Reading a nanobody interface with a plant glutaredoxin, mutation by mutation

The starting design is a nanobody that sits against a glutaredoxin domain-containing protein from Pentapetalae, mainly through its CDR3 loop, with help from CDR2. All structures and effects described here are a structural model's predictions, plausible but not checked by experiment.

Target sequence: MESVMKLGGESPVVIFTKSNCCISHSIETLIRSFGANPTIYELDELSNGMEMEKALVELGCKPSVPAVFIGKELVGGSNEIMSLNLRGNKLKQLLIRAKAIWV

Starting nanobody: DVQLVESGGGLVQPGGSLRLSCAASGFTISSYSMGWFRQAPGKEREFIGAINSGSGNTFYAVSVKGRFTISRDNSKNTLYLQMNSLRPEDTAVYYCAATSFNVLMSRELADYWGQGTLVTVSS

Structure prediction before any mutation:
Amino acid sequence: MESVMKLGGESPVVIFTKSNCCISHSIETLIRSFGANPTIYELDELSNGMEMEKALVELGCKPSVPAVFIGKELVGGSNEIMSLNLRGNKLKQLLIRAKAIWV
Amino acid sequence: DVQLVESGGGLVQPGGSLRLSCAASGFTISSYSMGWFRQAPGKEREFIGAINSGSGNTFYAVSVKGRFTISRDNSKNTLYLQMNSLRPEDTAVYYCAATSFNVLMSRELADYWGQGTLVTVSS
């Protein structure tokens, strides 16, 4: 739990993923298209990756990855990110507030 | 149709305890992820903690973990926040929120908000 929150809060956008997750790549591409530079953690390459995956599931992530933090807050996975993107550019607004991008 | 009404705020001394209630109407609280946020004067609204709709797991911000406890009473359709060991920095307006998503840690995902209840921690 604490490791996920620490790493998720270290930059304006953090994405937890696994090395062969196509859905995570699509979410990364979307976020980069706004001009943001997400920090990517591949859980299958981290020594405590299984512990962090369990923590993401306990936080409500289904599936556990992708899991996206914006502005030190867990937003969620692909469903949450896509919903915010469709809701009057709320995803862009959240990225601006987190200082991940500038207007 | 959907409404969240917070109550239980007030003035409390440092080290004291307070319990906030959030009465829900228009939906069944066990079907939604629900949580508490707070906003201190001049600051942005911040996440305090949440309870997941499916698992019933609770999660807390680091600043309140071990001091605050979220619970719900499904028979009263009410969410609670038990606040112990209160500090002056806990002074804020506390908001109840609900979402149809599985995760409620970002205020942007809240579908419904209460009006807020003021908690002041001062000697």

Residues are numbered sequentially along each chain, not by an antibody scheme. In CDR3, Val103, Met105 and Leu109 cover a target strand around Leu74 and Val75, while the binder's Phe101 rests on target Glu80, Ser83 and Arg87. Binder Arg107, Glu108 and Asp111 form salt bridges with target Glu73, Arg97 and Arg87, respectively. CDR2 meets target Glu58 and Leu59. Each step makes one binder mutation in the parent sequence, the best design so far, and is compared with it.

What does Met105Val do in CDR3?

Prediction: It ranks worse. Methionine lies against target Met5, Glu73 and Leu74, whereas the valine variant cannot be placed reliably. Its short, branched side chain probably lacks the reach to cover this surface.

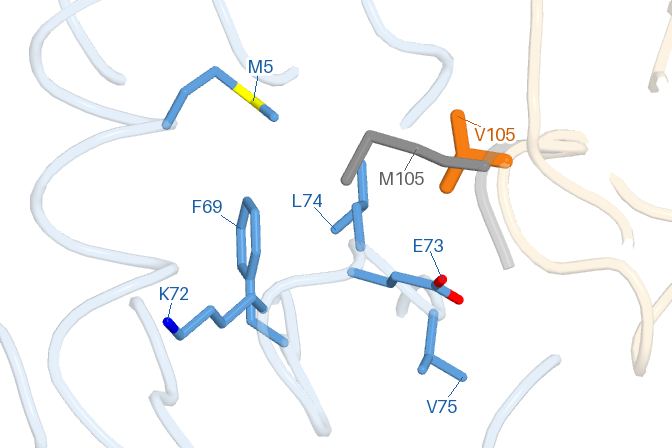
Met105Val near target Met5, Glu73 and Leu74, with the old side chain gray, the new one orange and target residues blue. The close-ups each come from a single predicted structure, whose polar contacts are dashed; some don't hold up in repeat predictions, and the text doesn't count them.

How does Asn52His fare in CDR2?

Prediction: Predicted binding is essentially unchanged, so the parent sequence stays. Asparagine hydrogen-bonds to the backbone of target Glu58, while histidine only grazes target Leu59, Gly60 and Lys62. Binder Ser106 also loses its hydrogen bond to target Glu73, but binder Asn102 gains contact with target Gly60, perhaps compensating.

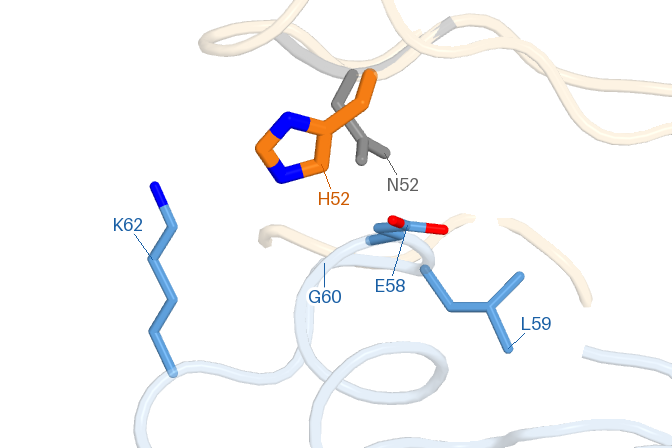
Asn52His beside target Glu58, Leu59, Gly60 and Lys62.

What about Asn57Val in the same loop?

Prediction: It ranks about the same and is not kept. Both side chains merely brush target Glu58, and a new contact between binder Asn102 and target Gly60 brings no evident benefit.

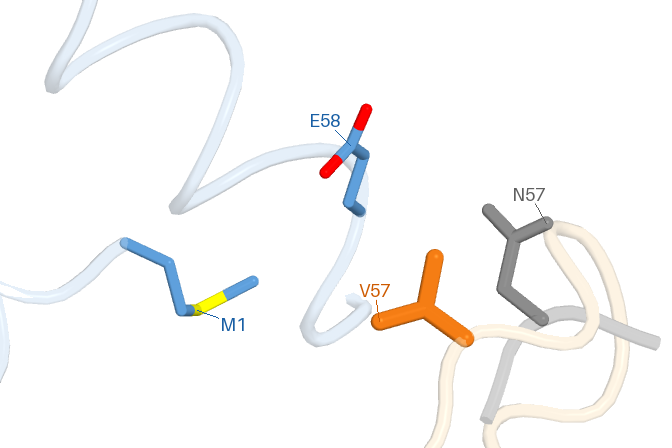
Asn57Val with target Met1 and Glu58.

What follows from Leu109Lys in CDR3?

Prediction: Predicted affinity decreases sharply. Leucine nestles against target Val75, Glu80 and Leu84, but lysine yields no dependable complex. Burying a charge among these largely nonpolar contacts probably costs more than the nearby glutamate can repay.

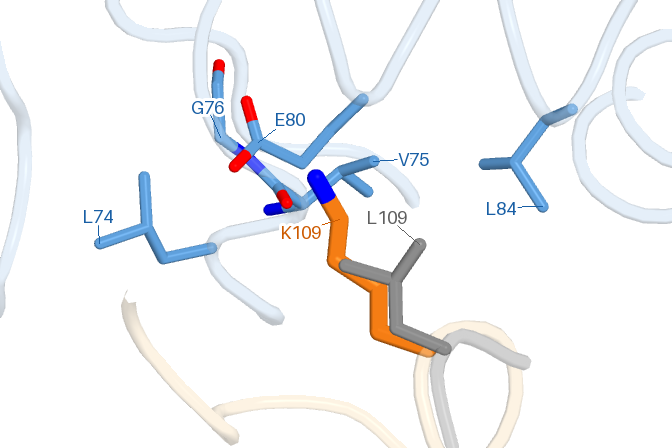
Leu109Lys, laid onto the parent's pose, with target Val75, Glu80 and Leu84.

How does the model respond to Phe59Ser in CDR2?

Prediction: Predicted affinity holds about level, and the parent sequence stays. Phenylalanine leans on target Leu59, which serine scarcely reaches, suggesting that the ring contributes little in this design.

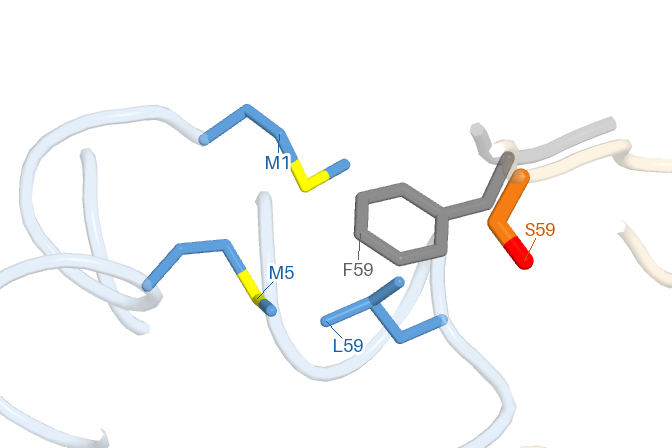
Phe59Ser near target Met1, Met5 and Leu59.

What does Asn57Phe do?

Prediction: Predicted binding is improved, and the mutation joins the parent sequence. Where asparagine skimmed target Glu58, the ring lies against both that residue and target Met1, although binder Ser106 loses its hydrogen bond to target Glu73. Since valine made no difference, reach and surface area seem to matter more than nonpolar character alone.

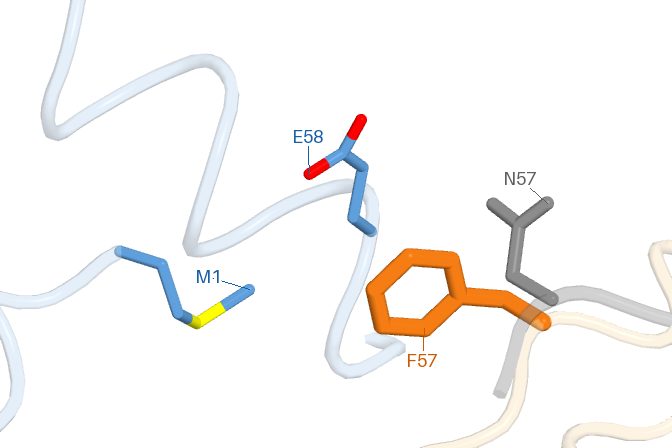
Asn57Phe with target Met1 and Glu58.

With Phe57 in the binder, how does Ser106Ile fare in CDR3?

Prediction: Predicted affinity increases, and Ile106 is carried forward. Serine had only glancing contacts, whereas isoleucine fits against target Glu73, Val75 and Leu94, plausibly filling a partly hydrophobic gap between strand and helix. Binder Asn102 also gains a backbone hydrogen bond to target Glu80, while binder Met105 gives up contact with target Met5 and Glu73.

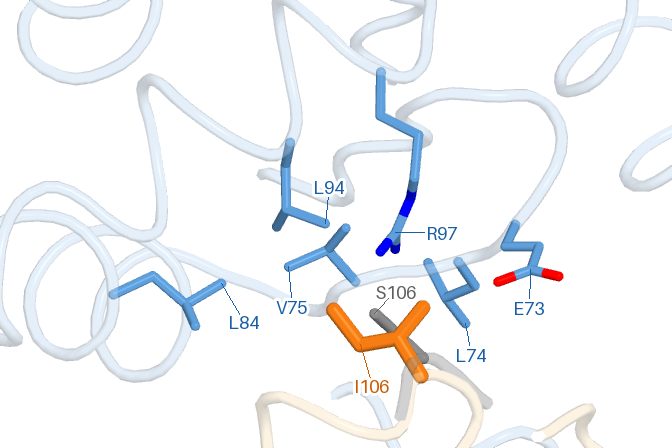
Ser106Ile among target Glu73, Val75 and Leu94.

What is the effect of Asn102Ser in CDR3?

Prediction: The variant ranks far worse. Asparagine's backbone bonds to target Glu80, and with serine the binding arrangement becomes uncertain. Serine has the same backbone atoms, so that contact alone does not explain the result.

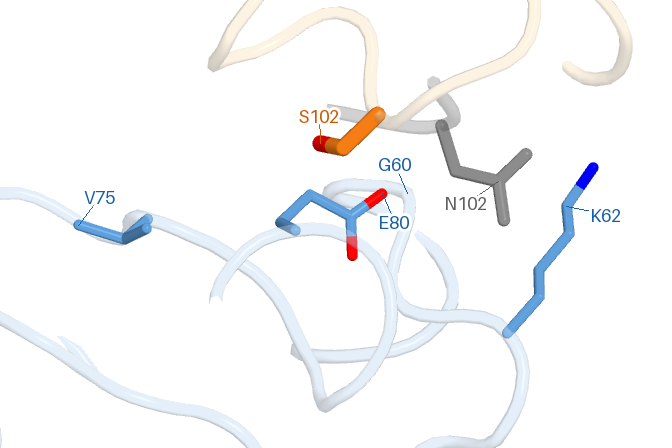
Asn102Ser near target Gly60, Lys62 and Glu80.

What happens with Phe57Ser in CDR2?

Prediction: Predicted binding is greatly reduced. The ring that covered target Met1 and Glu58 is gone, and no convincing complex emerges. Serine is probably too small to replace it, though that hardly explains so large a drop, since earlier designs managed with asparagine.

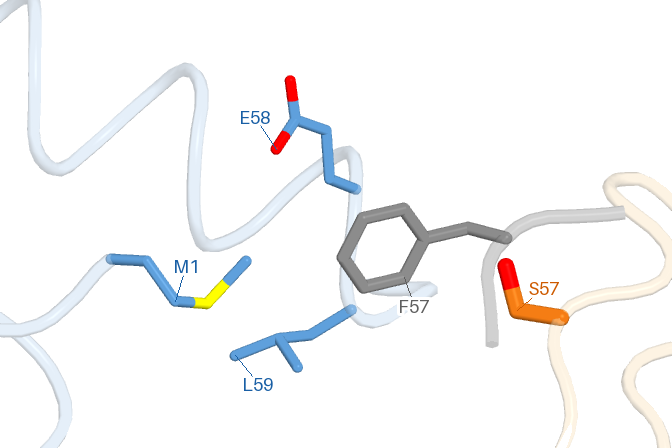
Phe57Ser with target Met1, Glu58 and Leu59.

How does Glu108Ile fare in CDR3?

Prediction: Predicted affinity decreases steeply. Glutamate lies along target Lys90 and Leu94 and forms a salt bridge with target Arg97. Isoleucine offers this basic helix no opposite charge, which may be why the model cannot settle on a placement.

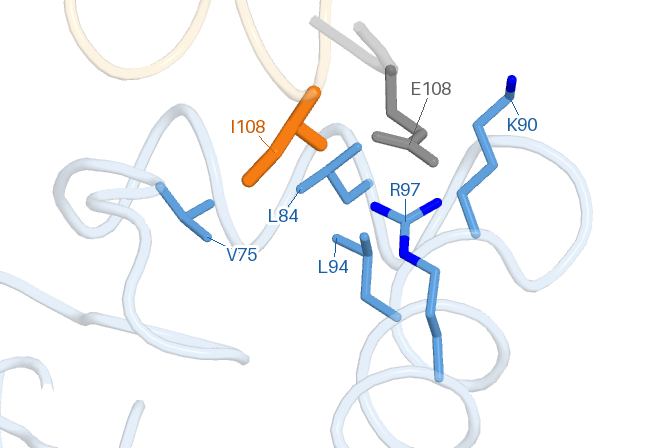
Glu108Ile, laid onto the parent's pose, with target Lys90, Leu94 and Arg97.

What does Val103Leu do in CDR3?

Prediction: It ranks far worse. Valine sits against target Gly60 and Leu74, while the leucine variant has no trustworthy fit. Both are hydrophobic, so leucine's extra length or different branching probably clashes with a snug site.

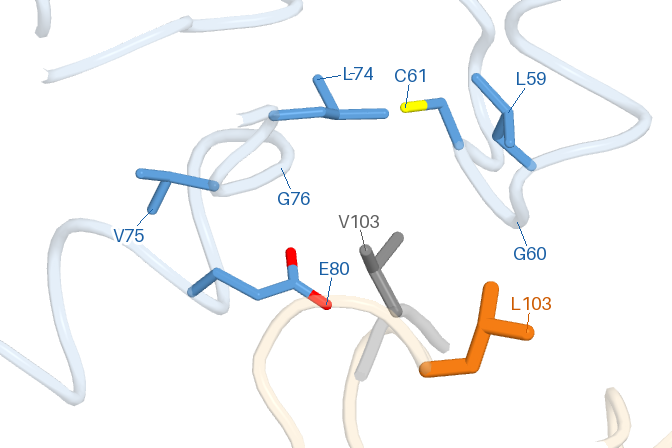
Val103Leu near target Gly60, Leu74 and Glu80.

And Asp111Glu, further along CDR3?

Prediction: There is a large decrease in predicted affinity. Aspartate pairs with target Arg87, but glutamate leaves the complex poorly defined. The charge is the same, so the salt bridge or the loop's shape may depend on the shorter side chain.

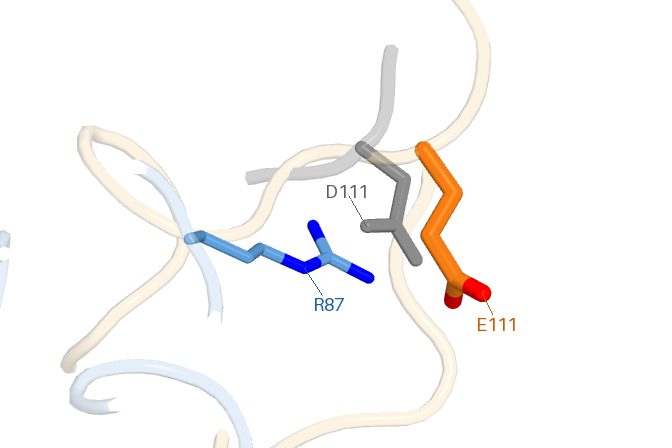
Asp111Glu beside target Arg87.

What comes of Glu108Tyr?

Prediction: Predicted binding is strongly reduced, and the nanobody's position becomes doubtful. Tyrosine offers bulk and a hydroxyl but cannot reproduce glutamate's salt bridge to target Arg97. Together with the isoleucine result, this points to a need for negative charge.

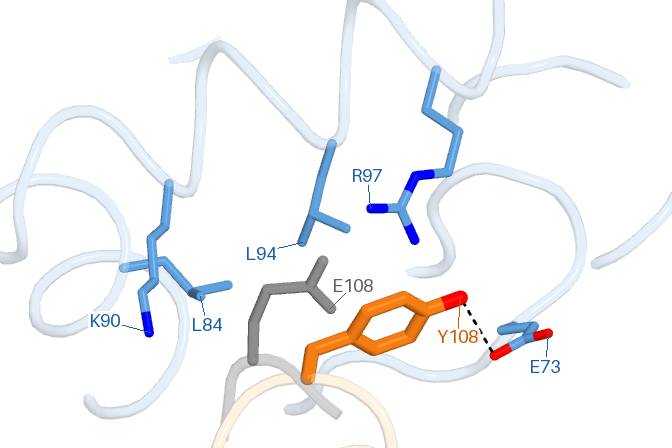
Glu108Tyr with target Lys90, Leu94 and Arg97.

How does Met105Tyr fare in CDR3?

Prediction: It ranks far better and becomes the parent sequence. Tyrosine keeps methionine's contacts with target Leu59 and Leu74 and adds a hydrogen bond to that Leu59's backbone. A long, rigid ring with a polar tip seems well suited to a greasy patch bordered by exposed backbone.

Other contacts shift too. Binder Phe57 reaches target Leu59, binder Val103 trades target Leu74 for Glu80, and binder Leu109 loses contact with target Val75.

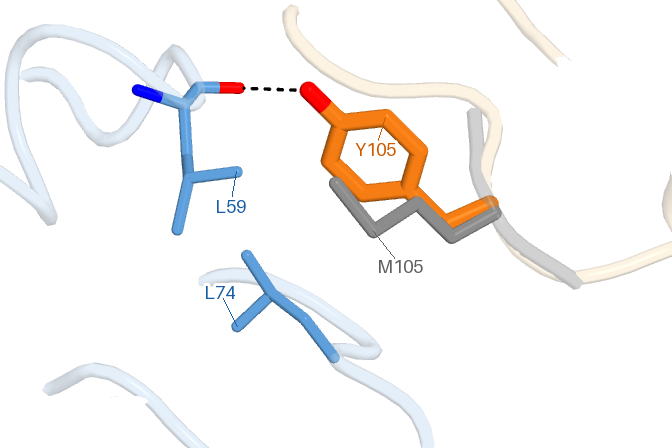
Met105Tyr with target Leu59 and Leu74.

With Tyr105 in the binder, what does Phe57Ser do?

Prediction: Predicted affinity again decreases sharply. Phenylalanine now spans target Met1, Glu58 and Leu59, and serine gives no reliable complex. The tyrosine apparently cannot make up for losing this CDR2 contact.

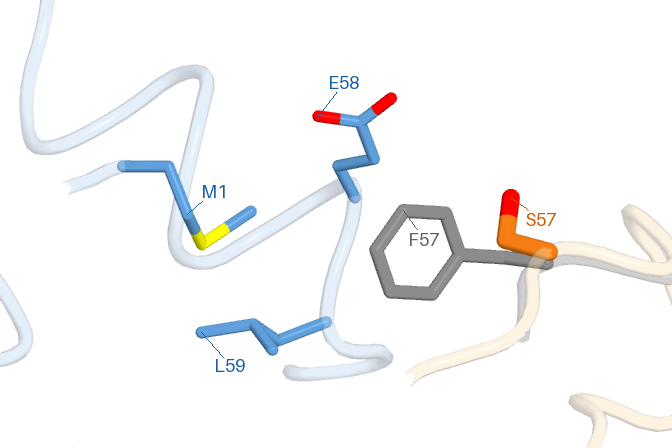
Phe57Ser, laid onto the parent's pose, with target Met1, Glu58 and Leu59.

What about Tyr105Pro?

Prediction: Predicted binding is much reduced, with no clear docking arrangement. Proline removes the ring that covered target Leu59 and Leu74, along with its hydrogen-bonding hydroxyl. Like valine it is probably too short, and it may also distort the loop.

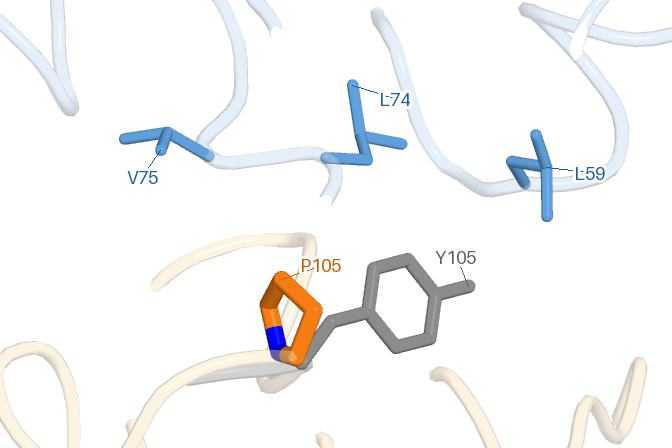
Tyr105Pro near target Leu59, Leu74 and Val75.

What is the effect of Val103Ser?

Prediction: This variant ranks far worse. Valine rests on target Gly60 and Glu80, whereas serine leaves the fit unresolved. With leucine also disfavored, the site seems to call for something both compact and nonpolar.

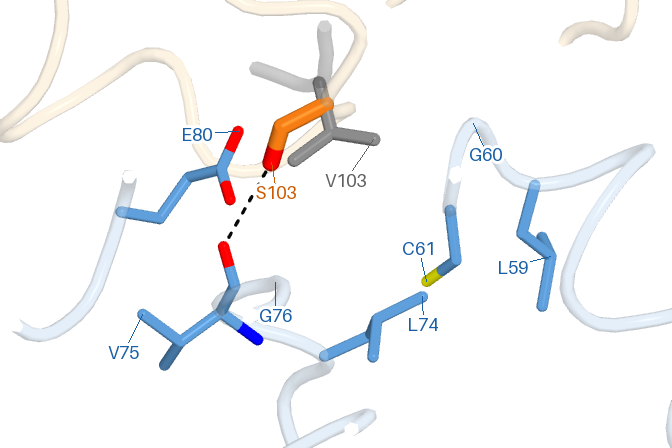
Val103Ser near target Gly60, Leu74 and Glu80.

The best design overall carries Asn57Phe, Ser106Ile and Met105Tyr. It ranks far better than the start, and its interface is modelled with confidence.

Final nanobody: DVQLVESGGGLVQPGGSLRLSCAASGFTISSYSMGWFRQAPGKEREFIGAINSGSGFTFYAVSVKGRFTISRDNSKNTLYLQMNSLRPEDTAVYYCAATSFNVLYIRELADYWGQGTLVTVSS

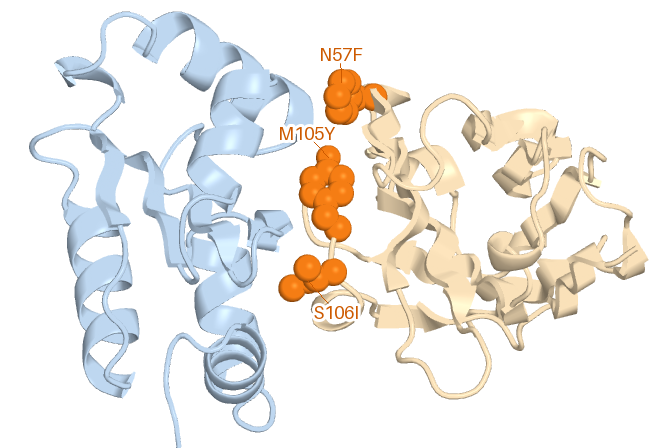
The final complex, with the target pale blue, the binder pale orange and the side chains that differ from the start as orange spheres.

Against this target, the predictions favor broad nonpolar coverage with a few well-placed polar contacts. They prefer a large aromatic at binder position 57, over target Met1, Glu58 and Leu59, and tyrosine at binder position 105, covering target Leu74 and bonding to the backbone of target Leu59. Nearby in the binder, they favor compact valine at 103, isoleucine at 106 facing target Val75 and Leu94, and leucine at 109 against target Leu84. Binder Glu108 and Asp111 complement target Arg97 and Arg87, and binder Asn102 is worth keeping, for reasons that remain unclear.

Binder positions 52 and 59 each tolerate the one replacement tried in the starting design. Elsewhere in the binder, the predictions argue against small residues at 57 or 105, serine at 102, a longer or polar side chain at 103, a positive charge at 109, removing the charge at 108 and lengthening the acid at 111.